User: Which surface of NapD, a chaperone from Hyphomicrobiales, does this nanobody cover?

Target: MHEAVVISSLIVHARPAEMAVVRAAIAAMPGAEIHADDAAGRLIVVLETVSDRELTEMTTAIGAIGGVVGVNLVYHHTEGSAAKPAQPIRE

Starting nanobody: QVQLVESGGGLVQAGGSLRLSCAASGFTISGGYAAWYRQAPGKEREWVAAISPRGDRTKYADSVKGRFTISRDNAKNTVYLQMNSLKPEDTAVYYCYVTSRGQYWGQGTQVTVSA

Here is the predicted structure of the unmutated complex.
């Protein structure tokens, strides 16, 4: 059974010296797109996942990449459900 | 105690097929992101294929699209790479990669494709 698509925005914090490795690893992940990054080691990543469970799993996986020091979920939205409420931003 | 072990590599003629397996021990791959990388002599390690934690989504490097299929069997704690229509340029050591609560690499398995 297909669940609704979950679209999420994350701020990924990486050590600046490891940005190239982190960027490549995230770019390889299914459903992940890097929308912006900077020299300070911040990346804006948009994830498309099949469920909130997969979002949690992918966020944990991103956090385990060598050089990543933090992952913050900024916003997420579930498509395919009518009139769903916005989820609170987690810090 | 924690490890990923690849198997299934070998020598094959161009046009042939191989299936690689990557078995995890000491941790579970269920809920983890998995990928295959490869490294040919004198080249940088390159990404080949990736699969989402539950297997719902896959992604492939352009050079292998349509020929390689990544899959997983979470009950067997194993990730697979089916390689069809092999070419000499696919010759490399293939590495399994998993991230979940930690980051894990396998030791690699040699794939050699002869003309």
């Amino acid at each position: 059974m297909h669940e609704a698509v979950v679209i999420s925005s994350l701020i990924v914090h990486a050590r600046p010296a490891e940005m190239a490795v982190v960027r490549a690893a995230i770019a390889a992940m299914p459903g992940a797109e890097i929308h912006a990054d900077d020299a300070a080691g911040r990346l804006i990543v948009v994830l498309e996942t099949v469920s909130d469970r997969e979002l949690t799993e992918m966020t944990t996986a991103i956090g385990a990449i060598g050089g990543v020091v933090g992952v913050n979920l900024v916003y997420h939205h579930t498509e395919g459900s009518a009139a769903k409420p916005a989820q609170p931003i987690r810090e | 105690q924690v490890q990923l072990v690849e198997s299934g590599g070998g020598l094959v003629q161009a046009g042939g097929s191989l299936r690689l397996s990557c078995a995890a021990s000491g941790f579970t791959i269920s809920g983890g992101y998995a990928a295959w990388y490869r490294q040919a002599p004198g080249k940088e390690r390159e990404w080949v294929a990736a699969i989402s934690p539950r297997g719902d989504r896959t992604k492939y490097a352009d050079s292998v699209k349509g020929r390689f299929t990544i899959s997983r069997d979470n009950a067997k704690n194993t990730v697979y790479l089916q390689m069809n229509s092999l070419k000499p340029e696919d010759t490399a050591v293939y590495y399994c990669y998993v991230t979940s609560r930690g980051q894990y690499w396998g030791q690699g398995t040699q794939v050699t494709v002869s003309a």

Advisor: It covers the target's A27 to P30, where a helix runs into a loop, a strand edge at E48, and the helix and loop from E54 to G66. The nanobody's Y33 in CDR1 rests on the first stretch, CDR2 reaches toward the acidic residues, and CDR3 lies against the target's A61 and I65. Numbering is sequential along each chain, with no antibody scheme. These structures and outcomes, however plausible, are computed rather than measured.

User: What does D56S in the nanobody do?

Advisor: It scores above the starting design and becomes the baseline. In CDR2, D56 puts a negative charge near the target's E54. Serine hydrogen-bonds to that glutamate and still leans on the target's V50, so the gain probably comes from trading repulsion for a bond.

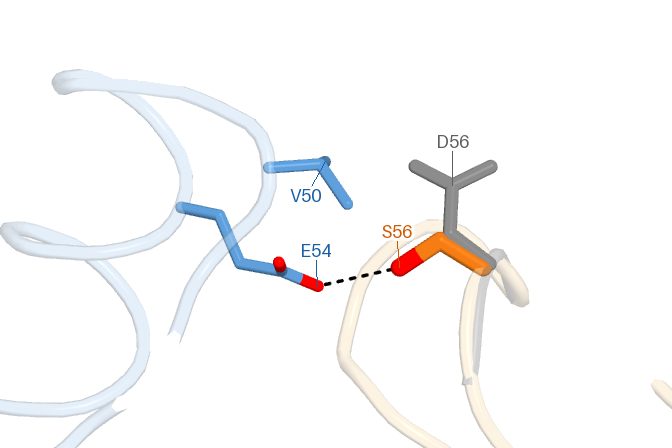
D56S beside the target's V50 and E54, with the old side chain gray, the new one orange and target residues blue. Throughout, dashed lines are the polar contacts of just the one model drawn; the text counts only contacts that most of the models share.

User: And Y33F/S52G/R57K/T99N?

Advisor: This mutant scores far below the baseline, with no reliable pose. In the baseline, Y33 lies on the target's M29, P30 and M58, S52 bonds to its E54, R57 pairs with its E48, and T99 bonds to its A61 backbone. Glycine cannot replace the serine hydroxyl, but any of the four mutations could be responsible.

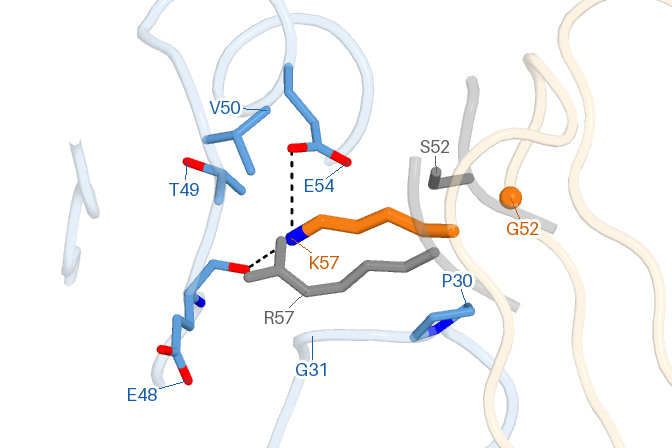
R57K and S52G near the target's P30, E48 and E54.

User: What about R57Q alone?

Advisor: It scores level with the baseline, so R57 stays. Glutamine gives up the salt bridge to the target's E48, yet still hydrogen-bonds to that residue's backbone and touches the target's P30. This suggests that reaching the strand's backbone matters more than carrying a charge.

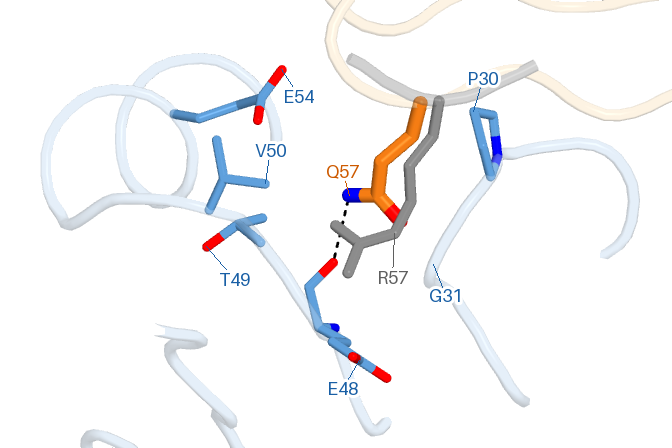
R57Q with the target's P30, E48 and V50.

User: How does A34P/S52N/S100G/Q103E fare?

Advisor: It scores above the baseline, and all four mutations carry forward. N52 keeps the bond to the target's E54, and E103 keeps the contacts with its I65 and G66 backbone. Position 34 makes no lasting contact, and position 100 only grazes the helix.

The notable change is at the unmutated Y33, which leaves the target's P30, reaches its A61 and hydrogen-bonds to its E54. That may outweigh the contacts lost between P53 and the target's M58 and between S56 and its V50, though no single mutation can be credited.

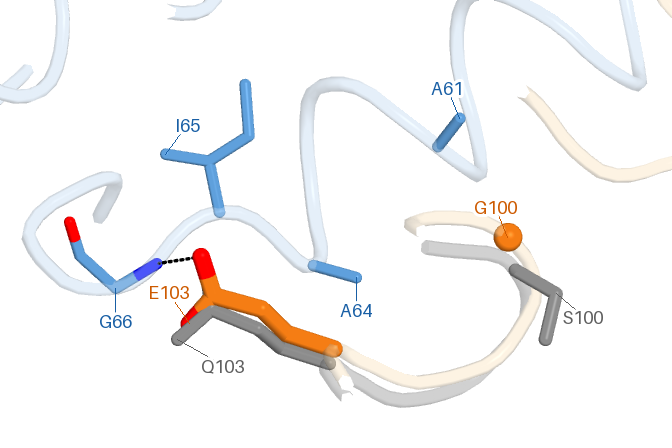
Q103E and S100G by the target's A61, A64, I65 and G66.

User: What happens with I51R/P53N/T58L/G100L?

Advisor: The score falls far below the baseline, and no dependable complex emerges. Of the replaced residues, only P53 makes substantial contact, against the target's E54 and E57. Losing its rigid ring may loosen CDR2, and arginine may disturb the fold at the normally inward-facing position 51.

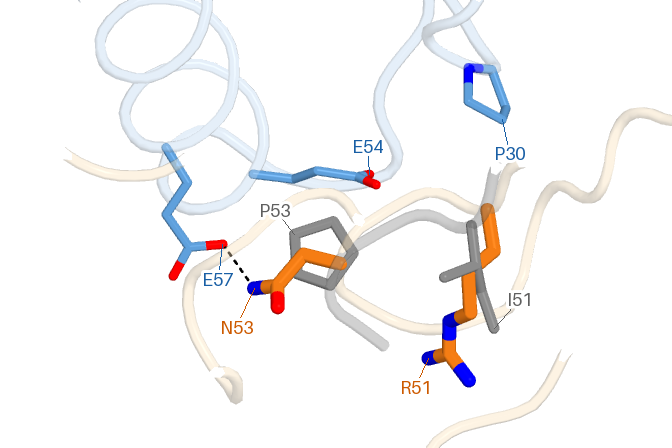
P53N and I51R near the target's P30, E54 and E57.

User: And Y33A/R54H/R57L/E103R?

Advisor: It scores far below the baseline, with its placement uncertain. Alanine removes the ring that spans the target's M29, E57, M58 and A61. The mutant also gives up the arginines that pair with the target's E57 and E48, and reverses the charge beside its I65. So much changes that the cause cannot be isolated.

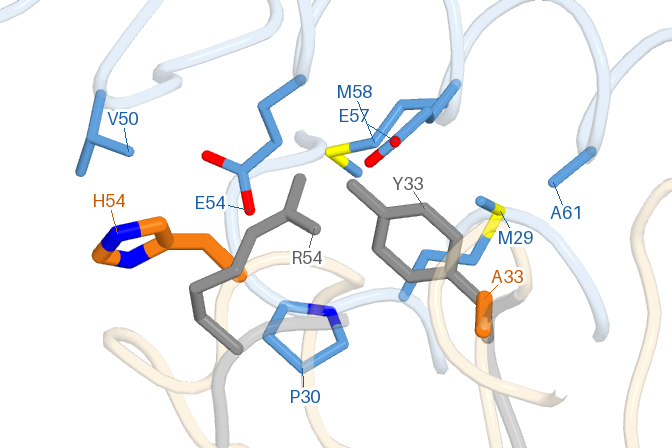
Y33A and R54H with the target's M29, E54, E57, M58 and A61.

User: What of A50L/N52Y/P53K/G102T?

Advisor: This one lands far below the baseline and has no trustworthy pose. The nanobody's A50 sits against the target's P30, while N52 and P53 meet its E54. Enlarging all three may crowd a close fit. G102, in CDR3, only brushes the target's A64.

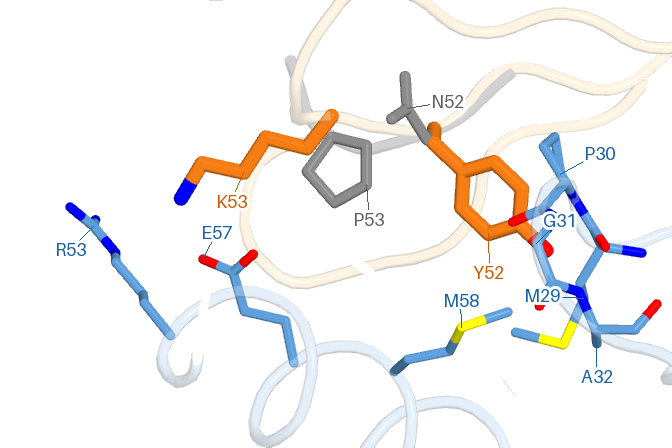
N52Y and P53K laid onto the earlier design's pose, near the target's P30, E57 and M58.

User: How about G31E/Y33P/P53E/R101Y?

Advisor: It scores far below the baseline, and the model cannot place it with confidence. Proline offers neither the reach nor the hydroxyl of Y33. The new glutamates replace residues near the target's E57, so charge repulsion is also plausible. R101 has only marginal contact to lose.

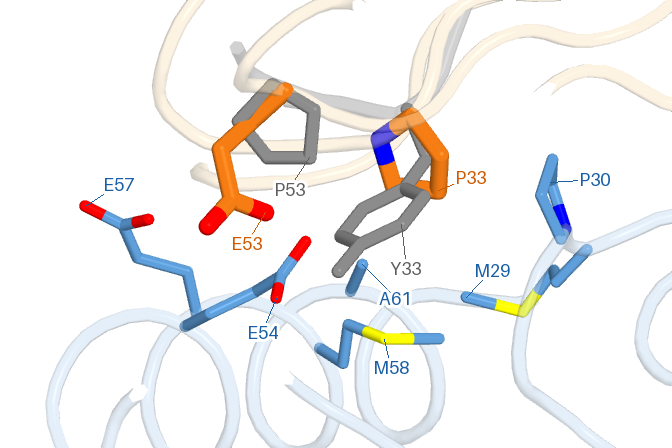
Y33P and P53E by the target's M29, E54, E57 and M58.

User: What does I51V/N52H/K59F/E103I do?

Advisor: It drops far below the baseline, without a settled pose. N52, K59 and E103 hydrogen-bond to the target's E54, A27 backbone and G66 backbone, respectively. Phenylalanine and isoleucine side chains cannot make such bonds, and histidine has a different geometry from asparagine. Those losses seem likelier causes than trimming I51.

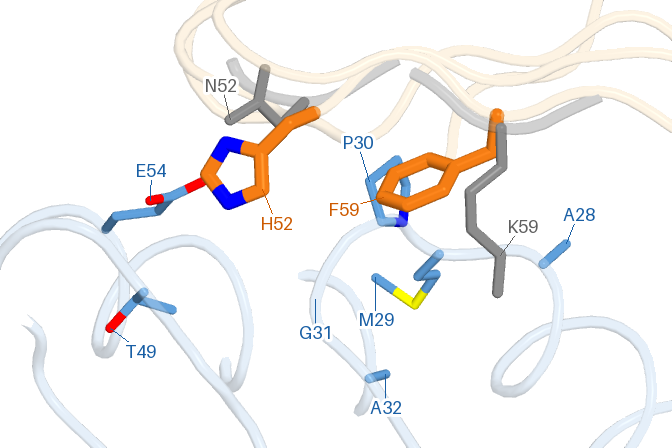
K59F and N52H laid onto the earlier design's pose, with the target's A28, P30 and E54.

User: And R54S/R57G/K59N/Y97F?

Advisor: The mutant scores far below the baseline, and its docking is unresolved. R57 and K59 use long side chains to reach the target's backbone at E48 and A27. Glycine has no side chain, and asparagine may fall short. R54S also removes a salt bridge to the target's E57, while Y97 is peripheral.

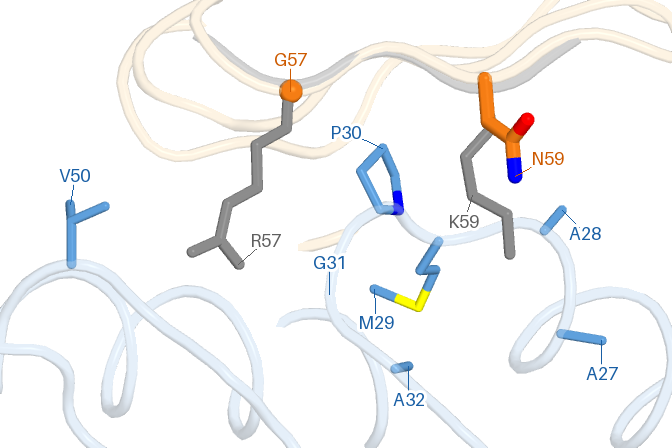
K59N and R57G laid onto the earlier design's pose, near the target's A27, P30 and V50.

User: Where does Y33E/P53I/Y97I/T99Y come out?

Advisor: It scores far below the baseline, with no credible pose. Glutamate at 33 would put a negative charge against the target's methionines and near its E54. Tyrosine may also be too bulky where T99 meets the target's A61, though the four effects cannot be separated.

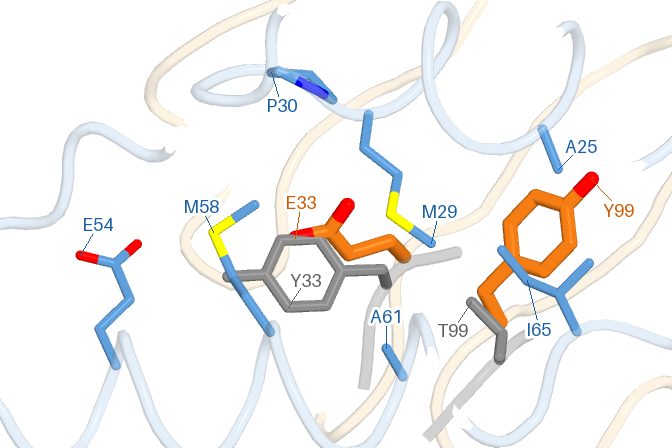
Y33E and T99Y with the target's M29, E54, M58, A61 and I65.

User: What about G32S?

Advisor: Its score is about equal to the baseline's, and G32 is kept. Neither residue makes steady contact with the target, so the added hydroxyl in CDR1 apparently has little to offer.

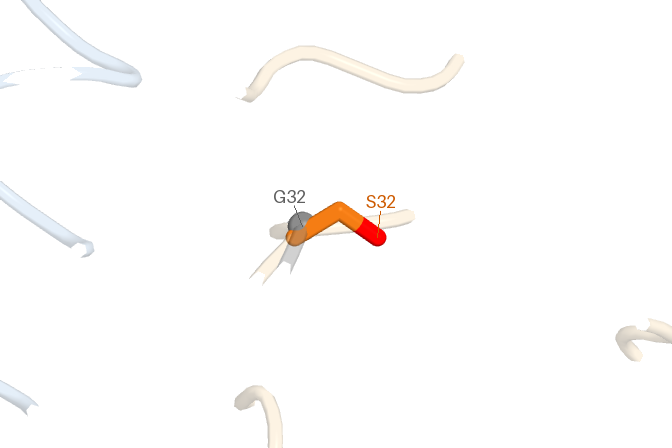
G32S, with no target residue close enough to be drawn.

User: How does R54S/T99L/G100K/G102A do?

Advisor: It scores above the baseline and replaces it. T99 touches the target's A61 and bonds to its backbone. Leucine gives up that bond but nestles among the target's M29, A61, A64 and I65, a nonpolar patch that suits it. This is the likeliest source of the gain, although it is not isolated.

S54 loses the salt bridge to the target's E57 but also removes a positive charge near its R53. K100 and A102 remain at the fringe.

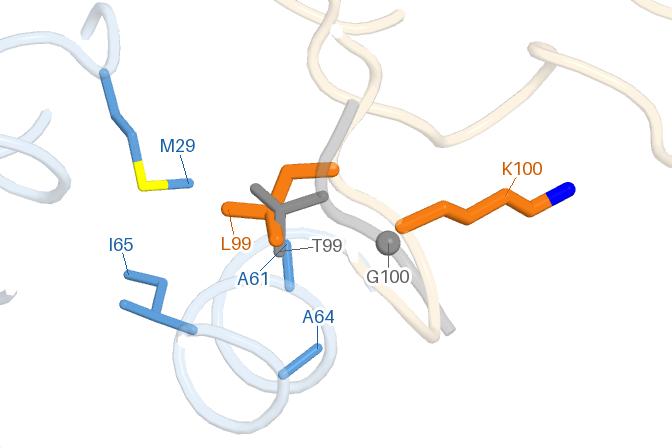
T99L and G100K by the target's M29, A61, A64 and I65.

User: And I29L/Y33W/N52S/L99N?

Advisor: This scores below the baseline. Tryptophan shifts toward the target's A28 and P30, losing tyrosine's bond to its E54 and contact with its E57 and M58. N99 regains the bond to the target's A61 backbone but leaves the rest of the nonpolar patch. S52 and S54 both bond to the target's E54, apparently without making up for these losses. Position 29 stays out of contact.

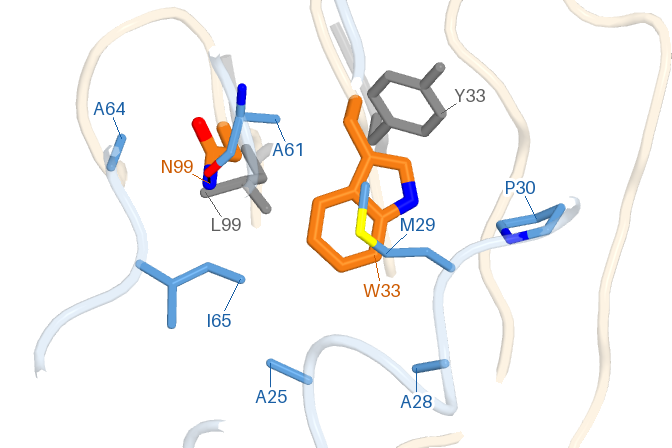
Y33W and L99N with the target's A28, M29, P30, A61 and I65.

User: What happens with Y33P/N52V/P53N/R57N?

Advisor: It scores far below the baseline, and the pose shifts. P33 and V52 still touch the target, but neither can bond to its E54. N57 touches the target's P30 and no longer reaches its E48, and E103 loses its bond to the G66 backbone. A new bond from N53 to the target's E57 seems poor compensation.

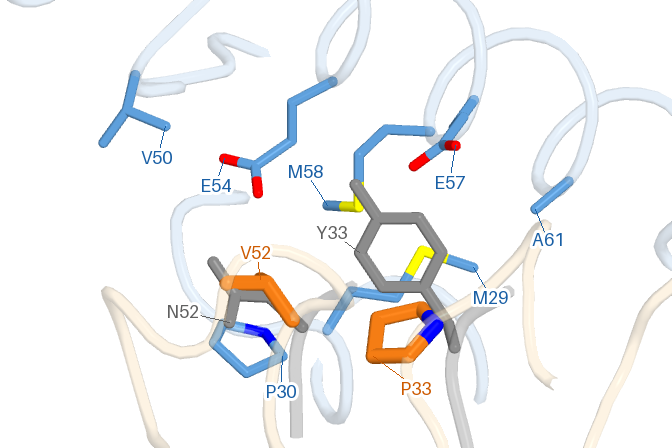
Y33P and N52V near the target's M29, P30, E54 and M58.

User: What about A50Y/I51Y/N52A/T58Y?

Advisor: The score is far below the baseline. Y50 widens contact from the target's P30 to its A28 and M29, while Y51 and Y58 only skim P30. Meanwhile, positions 52 and 33 both lose their bonds to the target's E54, and R57 loses its salt bridge. The added bulk does not appear to replace those polar contacts.

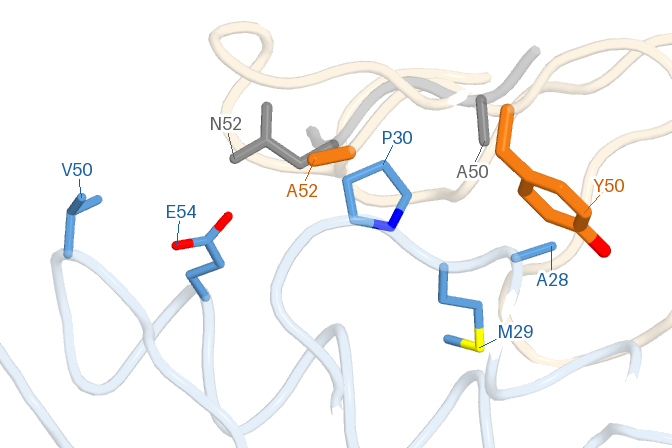
A50Y and N52A by the target's A28, M29, P30 and E54.

User: And Y33F/R57V/K59F/R101T?

Advisor: It scores far below the baseline, leaving no convincing pose. F33 keeps the ring but lacks the hydroxyl that bonds to the target's E54. V57 and F59 cannot make the side-chain bonds to the target's E48 and A27 backbones. Removing these polar anchors together may be too much.

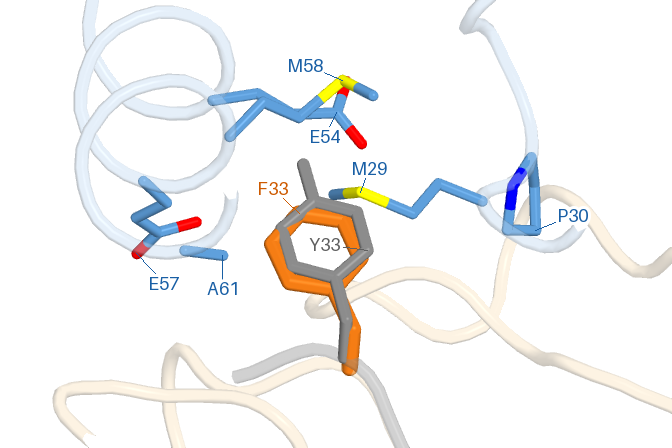
Y33F with the target's M29, E54, E57, M58 and A61.

User: How does S56G/R57T/K100R/A102I fare?

Advisor: It comes in below the baseline. Threonine touches the target's P30 but loses all contact with its E48, including the backbone bond that glutamine preserved earlier. That is a plausible cause, though G56 also gives up a light touch on the target's V50. R100 and I102 stay at the edge despite their size.

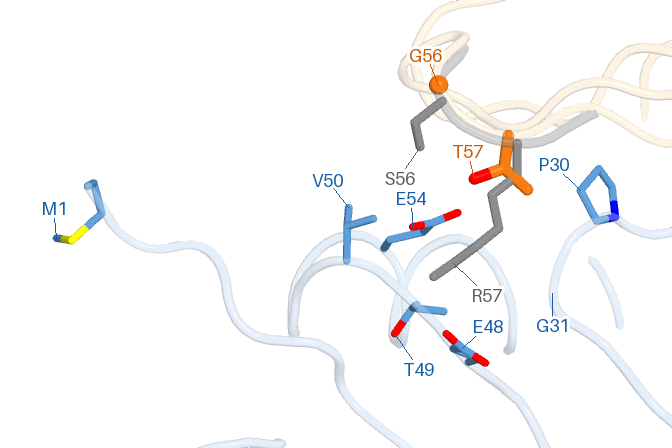
R57T and S56G near the target's P30, E48, V50 and E54.

User: Which design is best overall?

Advisor: The one carrying A34P/S52N/R54S/D56S/T99L/G100K/G102A/Q103E. It scores far above the start and has a confidently predicted interface.

Final nanobody: QVQLVESGGGLVQAGGSLRLSCAASGFTISGGYPAWYRQAPGKEREWVAAINPSGSRTKYADSVKGRFTISRDNAKNTVYLQMNSLKPEDTAVYYCYVLKRAEYWGQGTQVTVSA

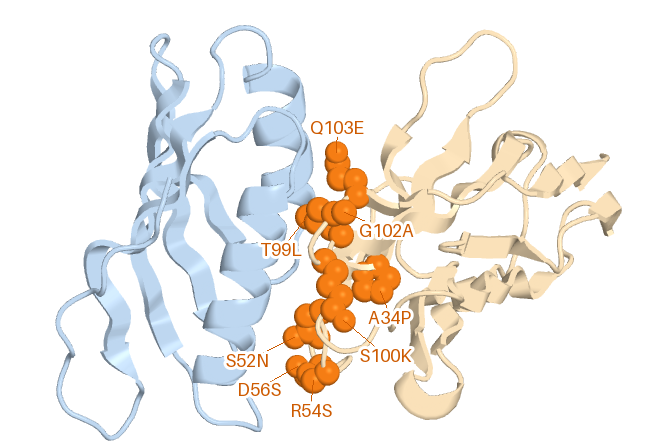
The whole final complex, with the target pale blue, the nanobody pale orange and side chains that differ from the start as orange spheres.

User: So what does this target want from a binder?

Advisor: The predictions favor nonpolar packing surrounded by well-placed hydrogen bonds. Tyrosine at nanobody position 33 covers the target's M29 and M58 and bonds to its E54, assisted by a small polar residue such as asparagine at 52. Leucine at 99 fills the patch formed by the target's M29, A61, A64 and I65. Compact A50 and P53 fit against the target's P30 and helix, and framework W47 rests on its A28.

Long polar side chains secure the edges: arginine or glutamine at 57 for the target's E48 backbone, lysine at 59 for its A27 backbone, and glutamate or glutamine at 103 for its G66 backbone.

The predictions disfavor negative charge near the target's E54 and E57, bulky residues at nanobody positions 50 to 53, and replacing Y33 or the backbone-bonding residues with side chains that cannot make their bonds. Most of this evidence comes from combined mutations, so the single-position preferences remain inferences.